Interviewer: The target is an N-acetyltransferase domain-containing protein.

Target sequence: MAMENGVLEDIDVTVTFLEMHVPPAYSPPVPYNRQIALLKTKDIPLHFYRYLMDRVGRKWHWVNVLRLNDEELSAGIHREDRDIRVLYLDGAPAGFFDLKPHLPEEVELAYFGMMEHATGQGIGRWFLGAAIAAAWSHGPKRVTVQTCTLDHPAALPLYQKLGFAPVAQKKEIVHPMAFAERSASVMRP

Starting minibinder: MKYTAKEVDEIEKELHALARELSEIAEERGENLFVMIDLELGRNDDGSYYISSVEILRLERIER

Predicted structure:
């Protein structure tokens, strides 16, 4: 798919809000025959977080974070309780998740996903299970997630299979990023 | 207006609790309303925070 500058039309989406009120009884099995590391970050560099956001969310129009300036991005991701972990497969970054605690009530799974080159390899279900386990390790009363109609079509069914239930929805408009705008954000130091 | 990290944490906690309370009141009254409050922040060079926006989100409730 070509990434060229041009007229980008706004996209109407439905955002579904989901909640899980008990830890799941079952965890998906760990994939074998792969070098897997899931590393918790500390003071993640802004450029690395933007790289993760771009490589994971590009196909799904994840634009909000990439439109934040350094002050706005730092205000979120450098919070002491923010829990951002990077998935590595065979030594290379392959995905990430980002947890926002609001303890004691809630942990939000703010972002979860795999880079395009790492999808379709049978790892996603395990990886989501790992994110859910990490969320519950903070001890909240509930774990929450949002997904919209622009996200991977398997996302909403997968969240529900792992124990999330829809609770609310909102219609929203997504303003796509042109290639030049996206590139400028990712290239920030 | 500058805030410390502790002040921001407390503000967010209070807003989150209020949003949940409003959603519960709406449910008790049979209204199709779920409320969230979205707080946008920036972090200054000295480590203090500022609030760039506050938005009240009105969502359609789905079954419990």
């Amino acid at each position: 798919m070509a990434m060229e500058n041009g007229v980008l039309e706004d996209i109407d989406v439905t955002v579904t809000f989901l909640e899980m009120h008990v830890p799941p009884a079952y965890s998906p099995p760990v994939p074998y025959n792969r070098q897997i590391a899931l590393l918790k970050t500390k003071d993640i560099p802004l450029h690395f977080y933007r790289y993760l956001m771009d490589r994971v969310g590009r196909k799904w129009h994840w634009v909000n974070v990439l439109r934040l300036n350094d002050e706005e991005l730092s205000a979120g991701i450098h919070r002491e309780d923010r829990d951002i972990r990077v998935l590595y497969l065979d030594g290379a970054p392959a995905g990430f998740f980002d947890l926002k605690p609001h303890l004691p009530e809630e942990v939000e799974l703010a972002y979860f996903g795999m880079m395009e080159h790492a999808t379709g390899q049978g790892i996603g279900r395990w990886f989501l299970g790992a994110a859910i386990a990490a969320a519950w390790s903070h001890g909240p009363k509930r774990v929450t997630v949002q997904t919209c109609t622009l996200d991977h079509p398997a996302a909403l069914p997968l969240y529900q299979k792992l124990g999330f239930a829809p609770v609310a929805q909102k219609k929203e408009i997504v303003h796509p990023m042109a290639f030049a705008e996206r590139s400028a954000s990712v290239m920030r130091p | 207006m500058k805030y410390t990290a502790k002040e921001v944490d407390e503000i967010e906690k209070e807003l989150h609790a209020l949003a949940r309370e409003l959603s519960e009141i709406a449910e008790e009254r049979g209204e199709n309303l779920f409320v969230m409050i979205d707080l946008e922040l920036g972090r200054n060079d000295d480590g203090s925070y500022y609030i760039s926006s506050v938005e009240i989100l009105r969502l359609e409730r789905i079954e419990r």

All structures and outcomes here come from computation, not from experiment.

What happens when the binder takes L41F and L57T?

Designer: Predicted affinity decreases. Binder Phe41, like the leucine before it, only grazes the target around Ala75. Binder Thr57 sits more snugly against target Lys170, and binder Ser52 gains a hydrogen bond to target Glu72, but binder Arg43 loses its packing against target Ser74. These mixed changes don't clearly explain the decline.

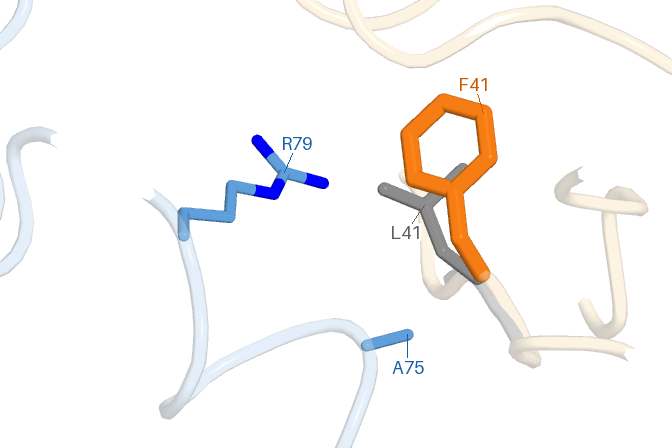
Binder substitution L41F beside target Ala75 and Arg79, with the old side chain gray, the new one orange and target residues blue. Throughout, dashed lines are the polar contacts of just the one model drawn; only those that persist from model to model count as bonds in the text.

Interviewer: Back on the starting design, what about E12F with R43I?

Designer: That pair is predicted to be very harmful. Binder Glu12 normally forms a salt bridge with target Arg79, while binder Arg43 lies against target Ser74 and Ala75. The new design has no reliable placement. Losing the charge pair may matter, but either substitution could be responsible.

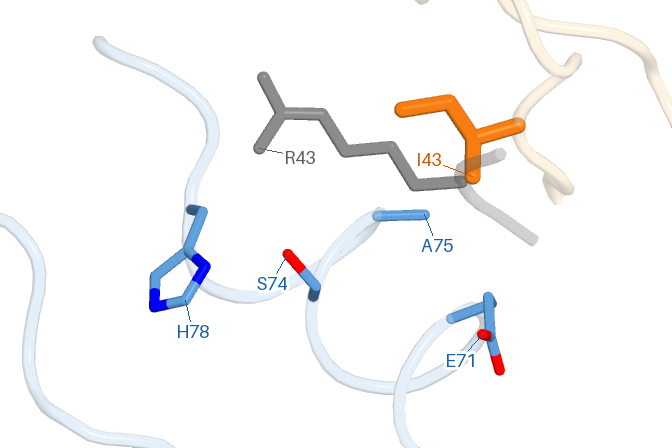
Binder substitution R43I with target Glu71, Ser74, Ala75 and His78.

Interviewer: And R20Y together with Y49A?

Designer: Predicted affinity decreases sharply, and the binder's position becomes uncertain. In the starting design, Arg20 on the binder's helix pairs with target Glu19, and binder Tyr49 rests on target Ala75 and Arg79. Tyrosine lacks arginine's charge and alanine cannot fill a ring's space, so both may contribute.

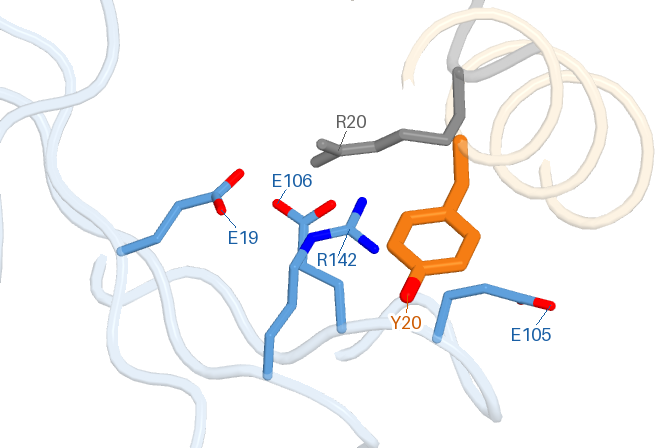
Binder substitution R20Y with target Glu19, Glu105, Glu106 and Arg142.

Interviewer: How do D9E and R43N fare?

Designer: They are predicted to be strongly harmful. Binder Asp9 also forms a salt bridge with target Arg79. Glutamate keeps that charge but adds length, while asparagine at binder position 43 offers less surface for packing. With no dependable model of this complex, I can't separate their effects.

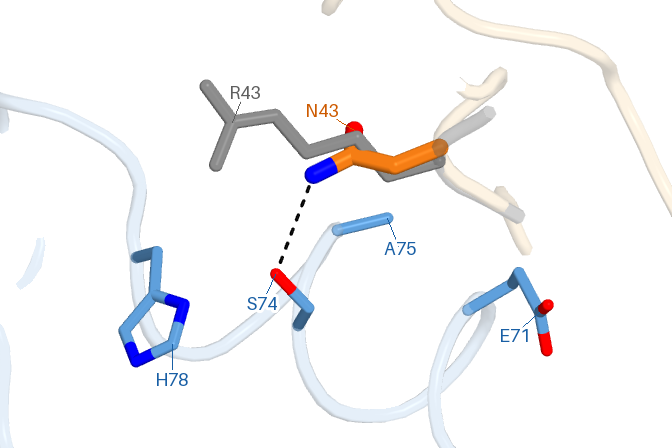
Binder substitution R43N near target Glu71, Ser74, Ala75 and His78.

Interviewer: What does L41A with Y49F do?

Designer: It brings a large decrease in predicted affinity, with no settled binding mode. Binder Leu41 and Tyr49 both start near target Ala75 and Arg79, the leucine only loosely. Trimming it and removing the tyrosine hydroxyl might weaken that patch or the binder's own fold.

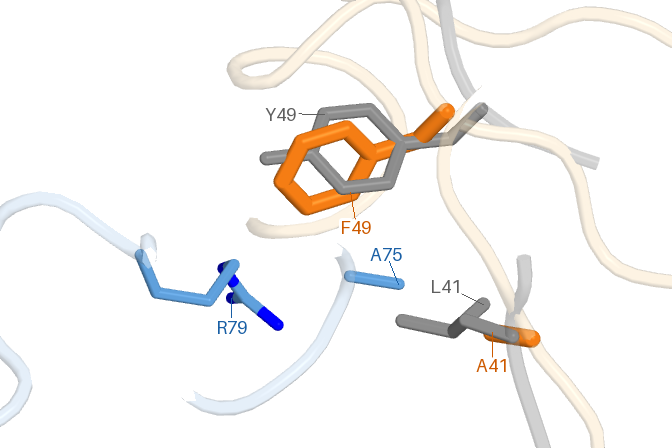
Binder substitutions Y49F and L41A, overlaid on the earlier pose, with target Ala75 and Arg79.

Interviewer: What about E60Y and R61D, on the binder's second strand?

Designer: These are predicted to be very harmful. Binder Glu60 makes a backbone hydrogen bond with target Gln169, and binder Arg61 brushes target Val167 and Ala168. The new residues could in principle keep the backbone bond, yet the design cannot be placed reliably. The old contacts don't explain why.

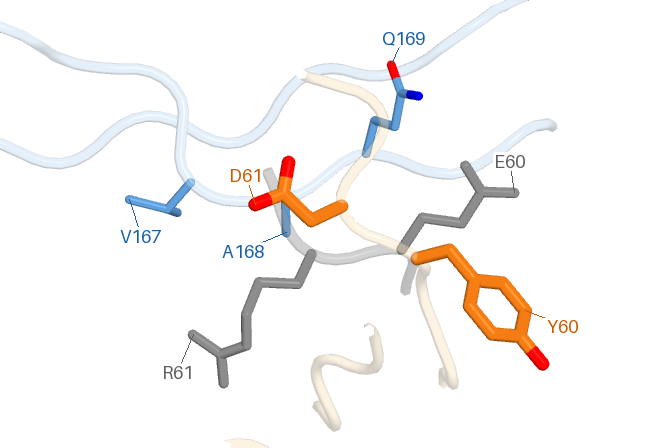
Binder substitutions E60Y and R61D, overlaid on the earlier pose, with target Val167, Ala168 and Gln169.

Interviewer: And R58L with L59A, on the same strand?

Designer: Predicted affinity increases, making this the best design so far. Binder Leu59 lies against target Phe17, Ala168 and Gln169, whereas the smaller alanine meets Phe17 and Lys170. Binder Arg58 has no lasting contact, and its replacement skims target Lys170. A closer fit or less positive charge near that lysine could account for the gain.

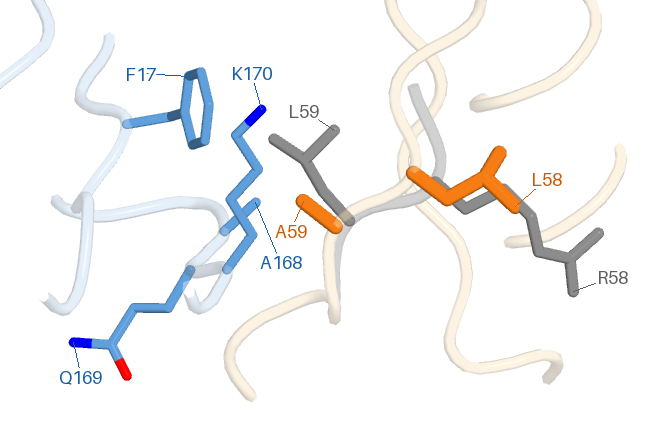
Binder substitutions L59A and R58L with target Phe17, Ala168, Gln169 and Lys170.

Interviewer: Carrying those forward, what do L58I and R61I do?

Designer: Predicted affinity decreases steeply. Both positions keep their faint contacts, so the visible changes lie elsewhere. Binder His16 loses packing against target Glu106, and binder Tyr50 loses its hydrogen bond to target Glu71, despite added packing at target Phe17 and Gln169. That suggests the binder shifts unfavorably.

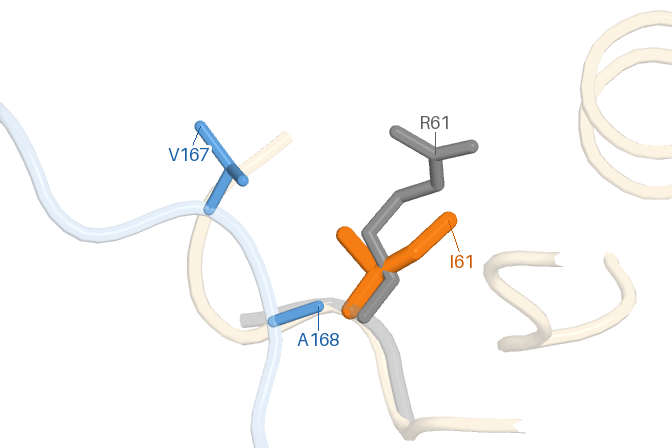
Binder substitution R61I beside target Val167 and Ala168.

Interviewer: How about V8T and R20Q, both in the binder's helix?

Designer: Together they are predicted to be very harmful. Binder position 8 stays at the fringe of target Arg79, but neutral Gln20 gives up the salt bridge to target Glu19, a plausible cause. Binder Tyr49 also loses its packing against target Arg79, and binder Tyr50 its hydrogen bond to target Glu71.

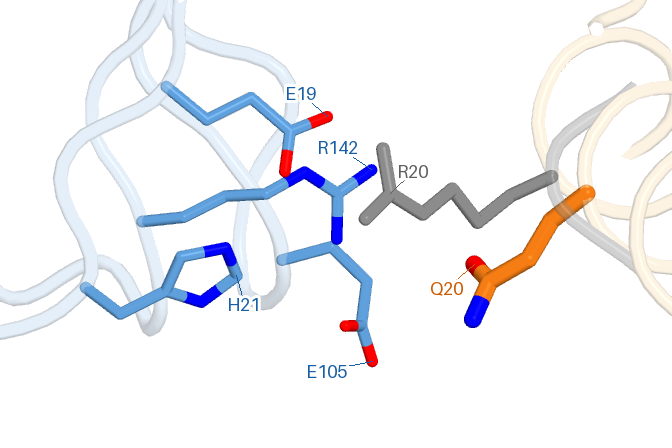
Binder substitution R20Q with target Glu19, His21, Glu105 and Arg142.

Interviewer: What if the design takes R20K and Y50L?

Designer: Expected affinity decreases greatly. Neither new residue holds a stable contact, so the links to target Glu19 and Glu71 disappear. Lysine keeps the positive charge, which hints that arginine's reach or forked tip matters, although the missing binder tyrosine could also explain the result.

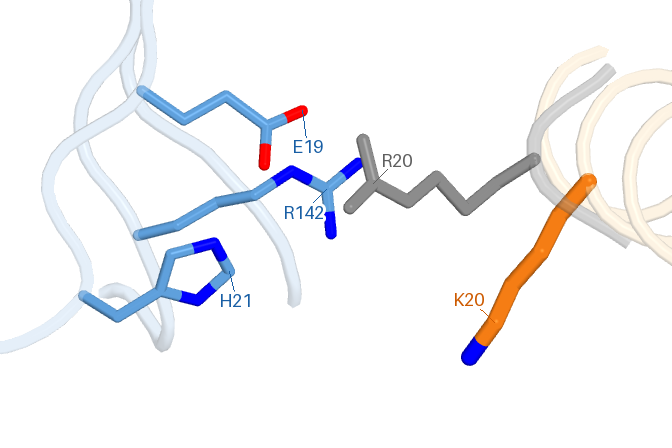
Binder substitution R20K with target Glu19, His21 and Arg142.

Interviewer: And R20H with L58N?

Designer: That combination is predicted to be highly harmful. Binder His20, shorter and mostly uncharged, only grazes target Arg142 and makes no bridge to target Glu19. Binder Asn58 stays loosely beside target Lys170. As in the glutamine design, the binder's Tyr49 and Tyr50 lose their respective holds on target Arg79 and Glu71.

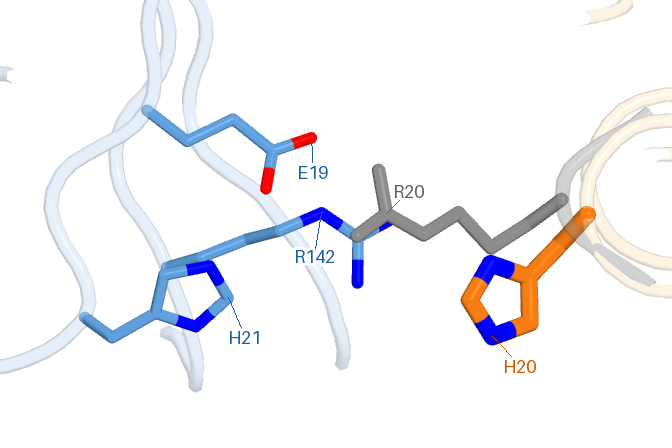
Binder substitution R20H near target Glu19, His21 and Arg142.

Interviewer: Suppose R20H comes with A59H instead?

Designer: Predicted affinity decreases sharply, and no trustworthy placement emerges. Besides giving up binder Arg20, this design puts a polar ring where binder Ala59 fits against target Phe17 and Lys170. Crowding is possible, but R20H may be enough to explain the loss.

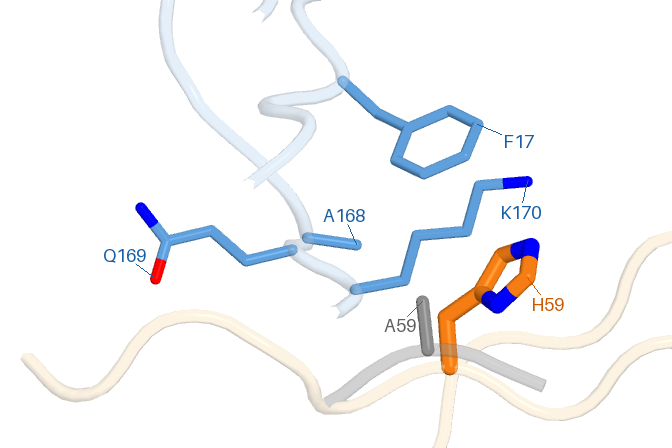
Binder substitution A59H with target Phe17, Ala168, Gln169 and Lys170.

Interviewer: What comes of M36K and L57E?

Designer: They are predicted to be helpful, and both join the best design so far. Binder Lys36 keeps methionine's packing against target Phe17 and adds a salt bridge to target Glu108. Binder Glu57 turns a glancing contact with target Lys170 into a salt bridge, despite the like charge of target Glu172 nearby. Binder Phe34 also gains contact with target Phe17. Charge matching probably helps, though neither substitution is tested alone.

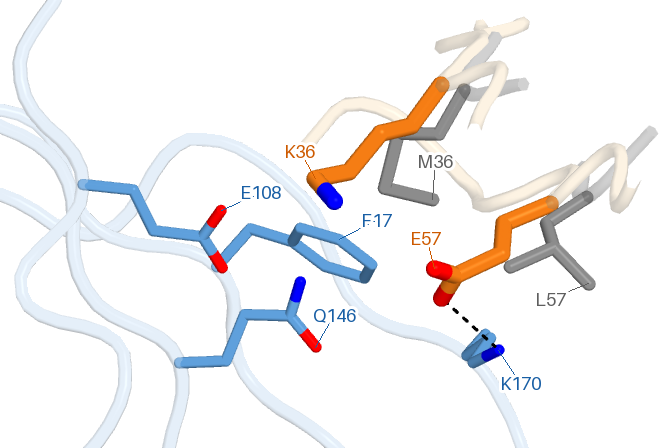
Binder substitutions M36K and L57E with target Phe17, Glu108, Gln146 and Lys170.

Interviewer: From there, what about R43M and L58F?

Designer: The pair is predicted to be harmless, with no real gain, so it isn't kept. Binder Met43 preserves arginine's backbone hydrogen bond to target Glu71 and its packing against target Ala75, suggesting that charge is dispensable here. Binder Phe58, like leucine, only skims target Lys170.

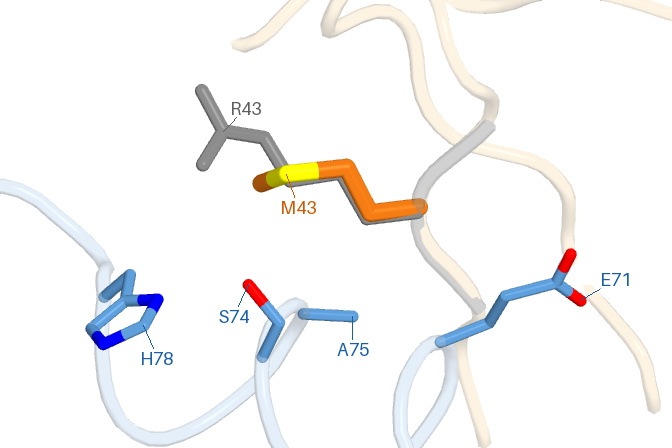
Binder substitution R43M with target Glu71, Ser74, Ala75 and His78.

Interviewer: And L58F paired with F34R?

Designer: Predicted affinity decreases greatly, leaving the binding mode unresolved. Binder Phe34 covers a nonpolar patch of target Phe17, Val167 and Ala168, which would suit a charged arginine poorly. Since L58F is tolerated in the previous design, F34R is the likelier cause.

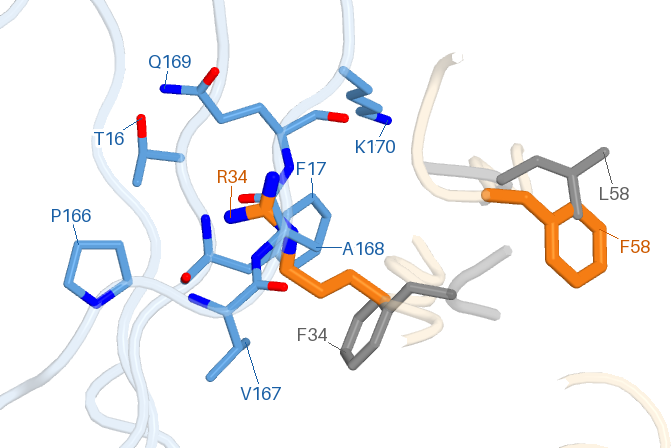
Binder substitutions F34R and L58F, overlaid on the earlier pose, with target Thr16, Phe17 and Pro166 through Lys170.

Interviewer: How does a design with R61A and I62Q do?

Designer: Those substitutions are predicted to be very harmful, and the complex cannot be modelled with confidence. Binder Ile62 nestles along target Pro166 through Gln169 and makes a backbone hydrogen bond with target Val167, while binder Arg61 makes little contact. I suspect polar glutamine is a poor substitute for that hydrophobic packing.

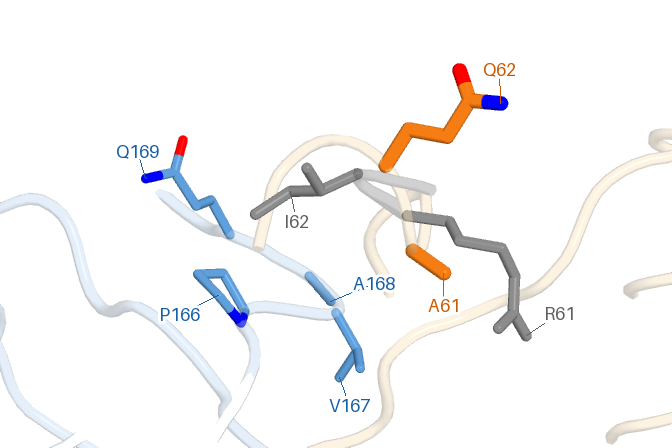
Binder substitutions I62Q and R61A, overlaid on the earlier pose, with target Pro166 through Gln169.

Interviewer: What about E57L with I62R?

Designer: There is a large decrease in predicted affinity, again without a credible placement. Leucine cannot keep binder Glu57's salt bridge to target Lys170, and arginine brings charge to the largely nonpolar surface under binder Ile62. Either could be costly.

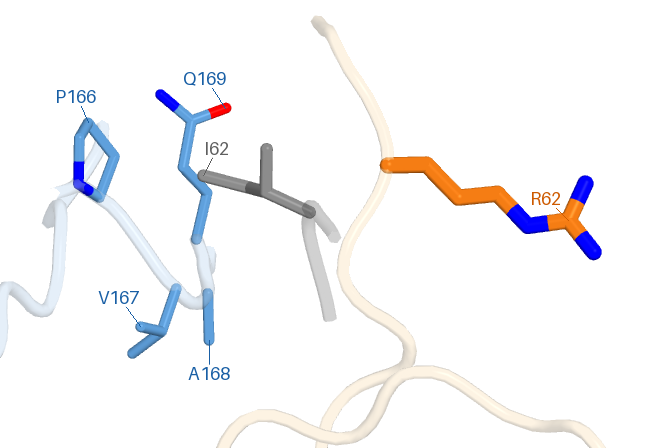
Binder substitution I62R, overlaid on the earlier pose, with target Pro166 through Gln169.

Interviewer: And E31I with N44L?

Designer: Predicted affinity increases, and both are kept. Binder position 31, in a loop, has no persistent target contact before or after, and binder Leu44 gains only a light touch on target Glu71. Elsewhere, binder Asp38 forms a new salt bridge with target Lys100. The benefit may be indirect, and the local contacts don't explain it.

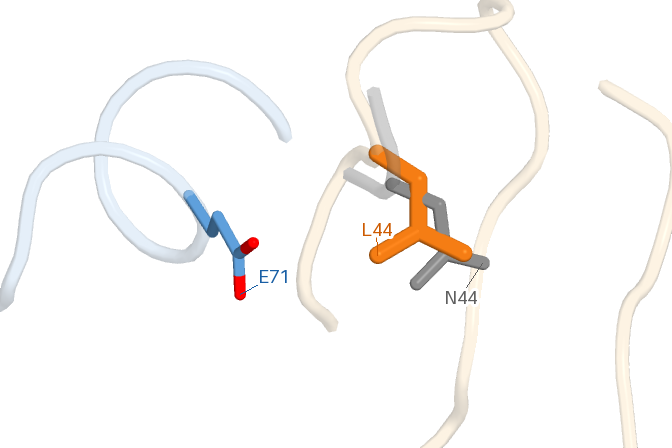
Binder substitution N44L beside target Glu71.

Interviewer: Which design is best overall?

Designer: The one carrying E31I, M36K, N44L, L57E, R58L and L59A. Its predicted affinity is far above that of the start, and its interface is modelled with confidence.

Final sequence: MKYTAKEVDEIEKELHALARELSEIAEERGINLFVKIDLELGRLDDGSYYISSVEIELAERIER

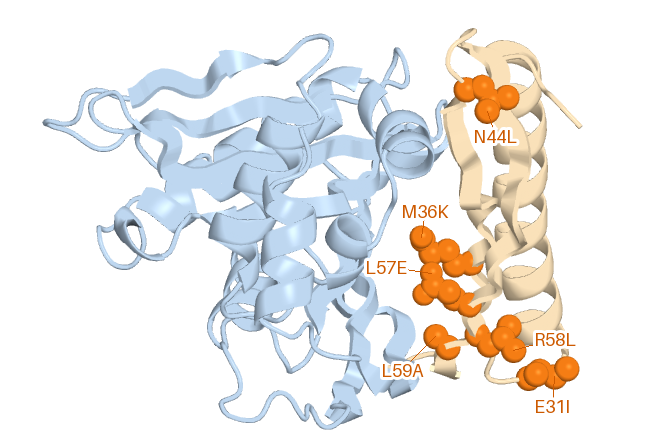
The final complex, with the target pale blue, the binder pale orange and side chains that differ from the start as orange spheres.

Interviewer: So what does this target want from a binder?

Designer: The predictions favor matched charges around a nonpolar patch. On the binder's helix, that means acidic residues at 9 and 12 for target Arg79, histidine at 16 for target His102 and Glu106, and arginine at 20 for target Glu19. On its strands, Lys36, Asp38 and Glu57 complement target Glu108, Lys100 and Lys170, respectively.

For packing, they favor an aromatic residue at binder position 34, a small one at 59 and a hydrophobic one at 62, covering target Phe17 and the strand from Pro166 to Lys170. Binder Tyr49 rests on target Ala75 and Arg79, and binder Tyr50 hydrogen-bonds to target Glu71. Binder positions 43, 60 and 62 supply backbone hydrogen bonds, with arginine or methionine acceptable at 43.

They disfavor replacing binder Arg20, even with lysine, putting charge at 34 or polarity at 62, and disturbing those tyrosines. Every design replacing binder Arg61 also fares poorly, despite its light contacts. Because the substitutions all come in pairs, these preferences for single positions remain inferences.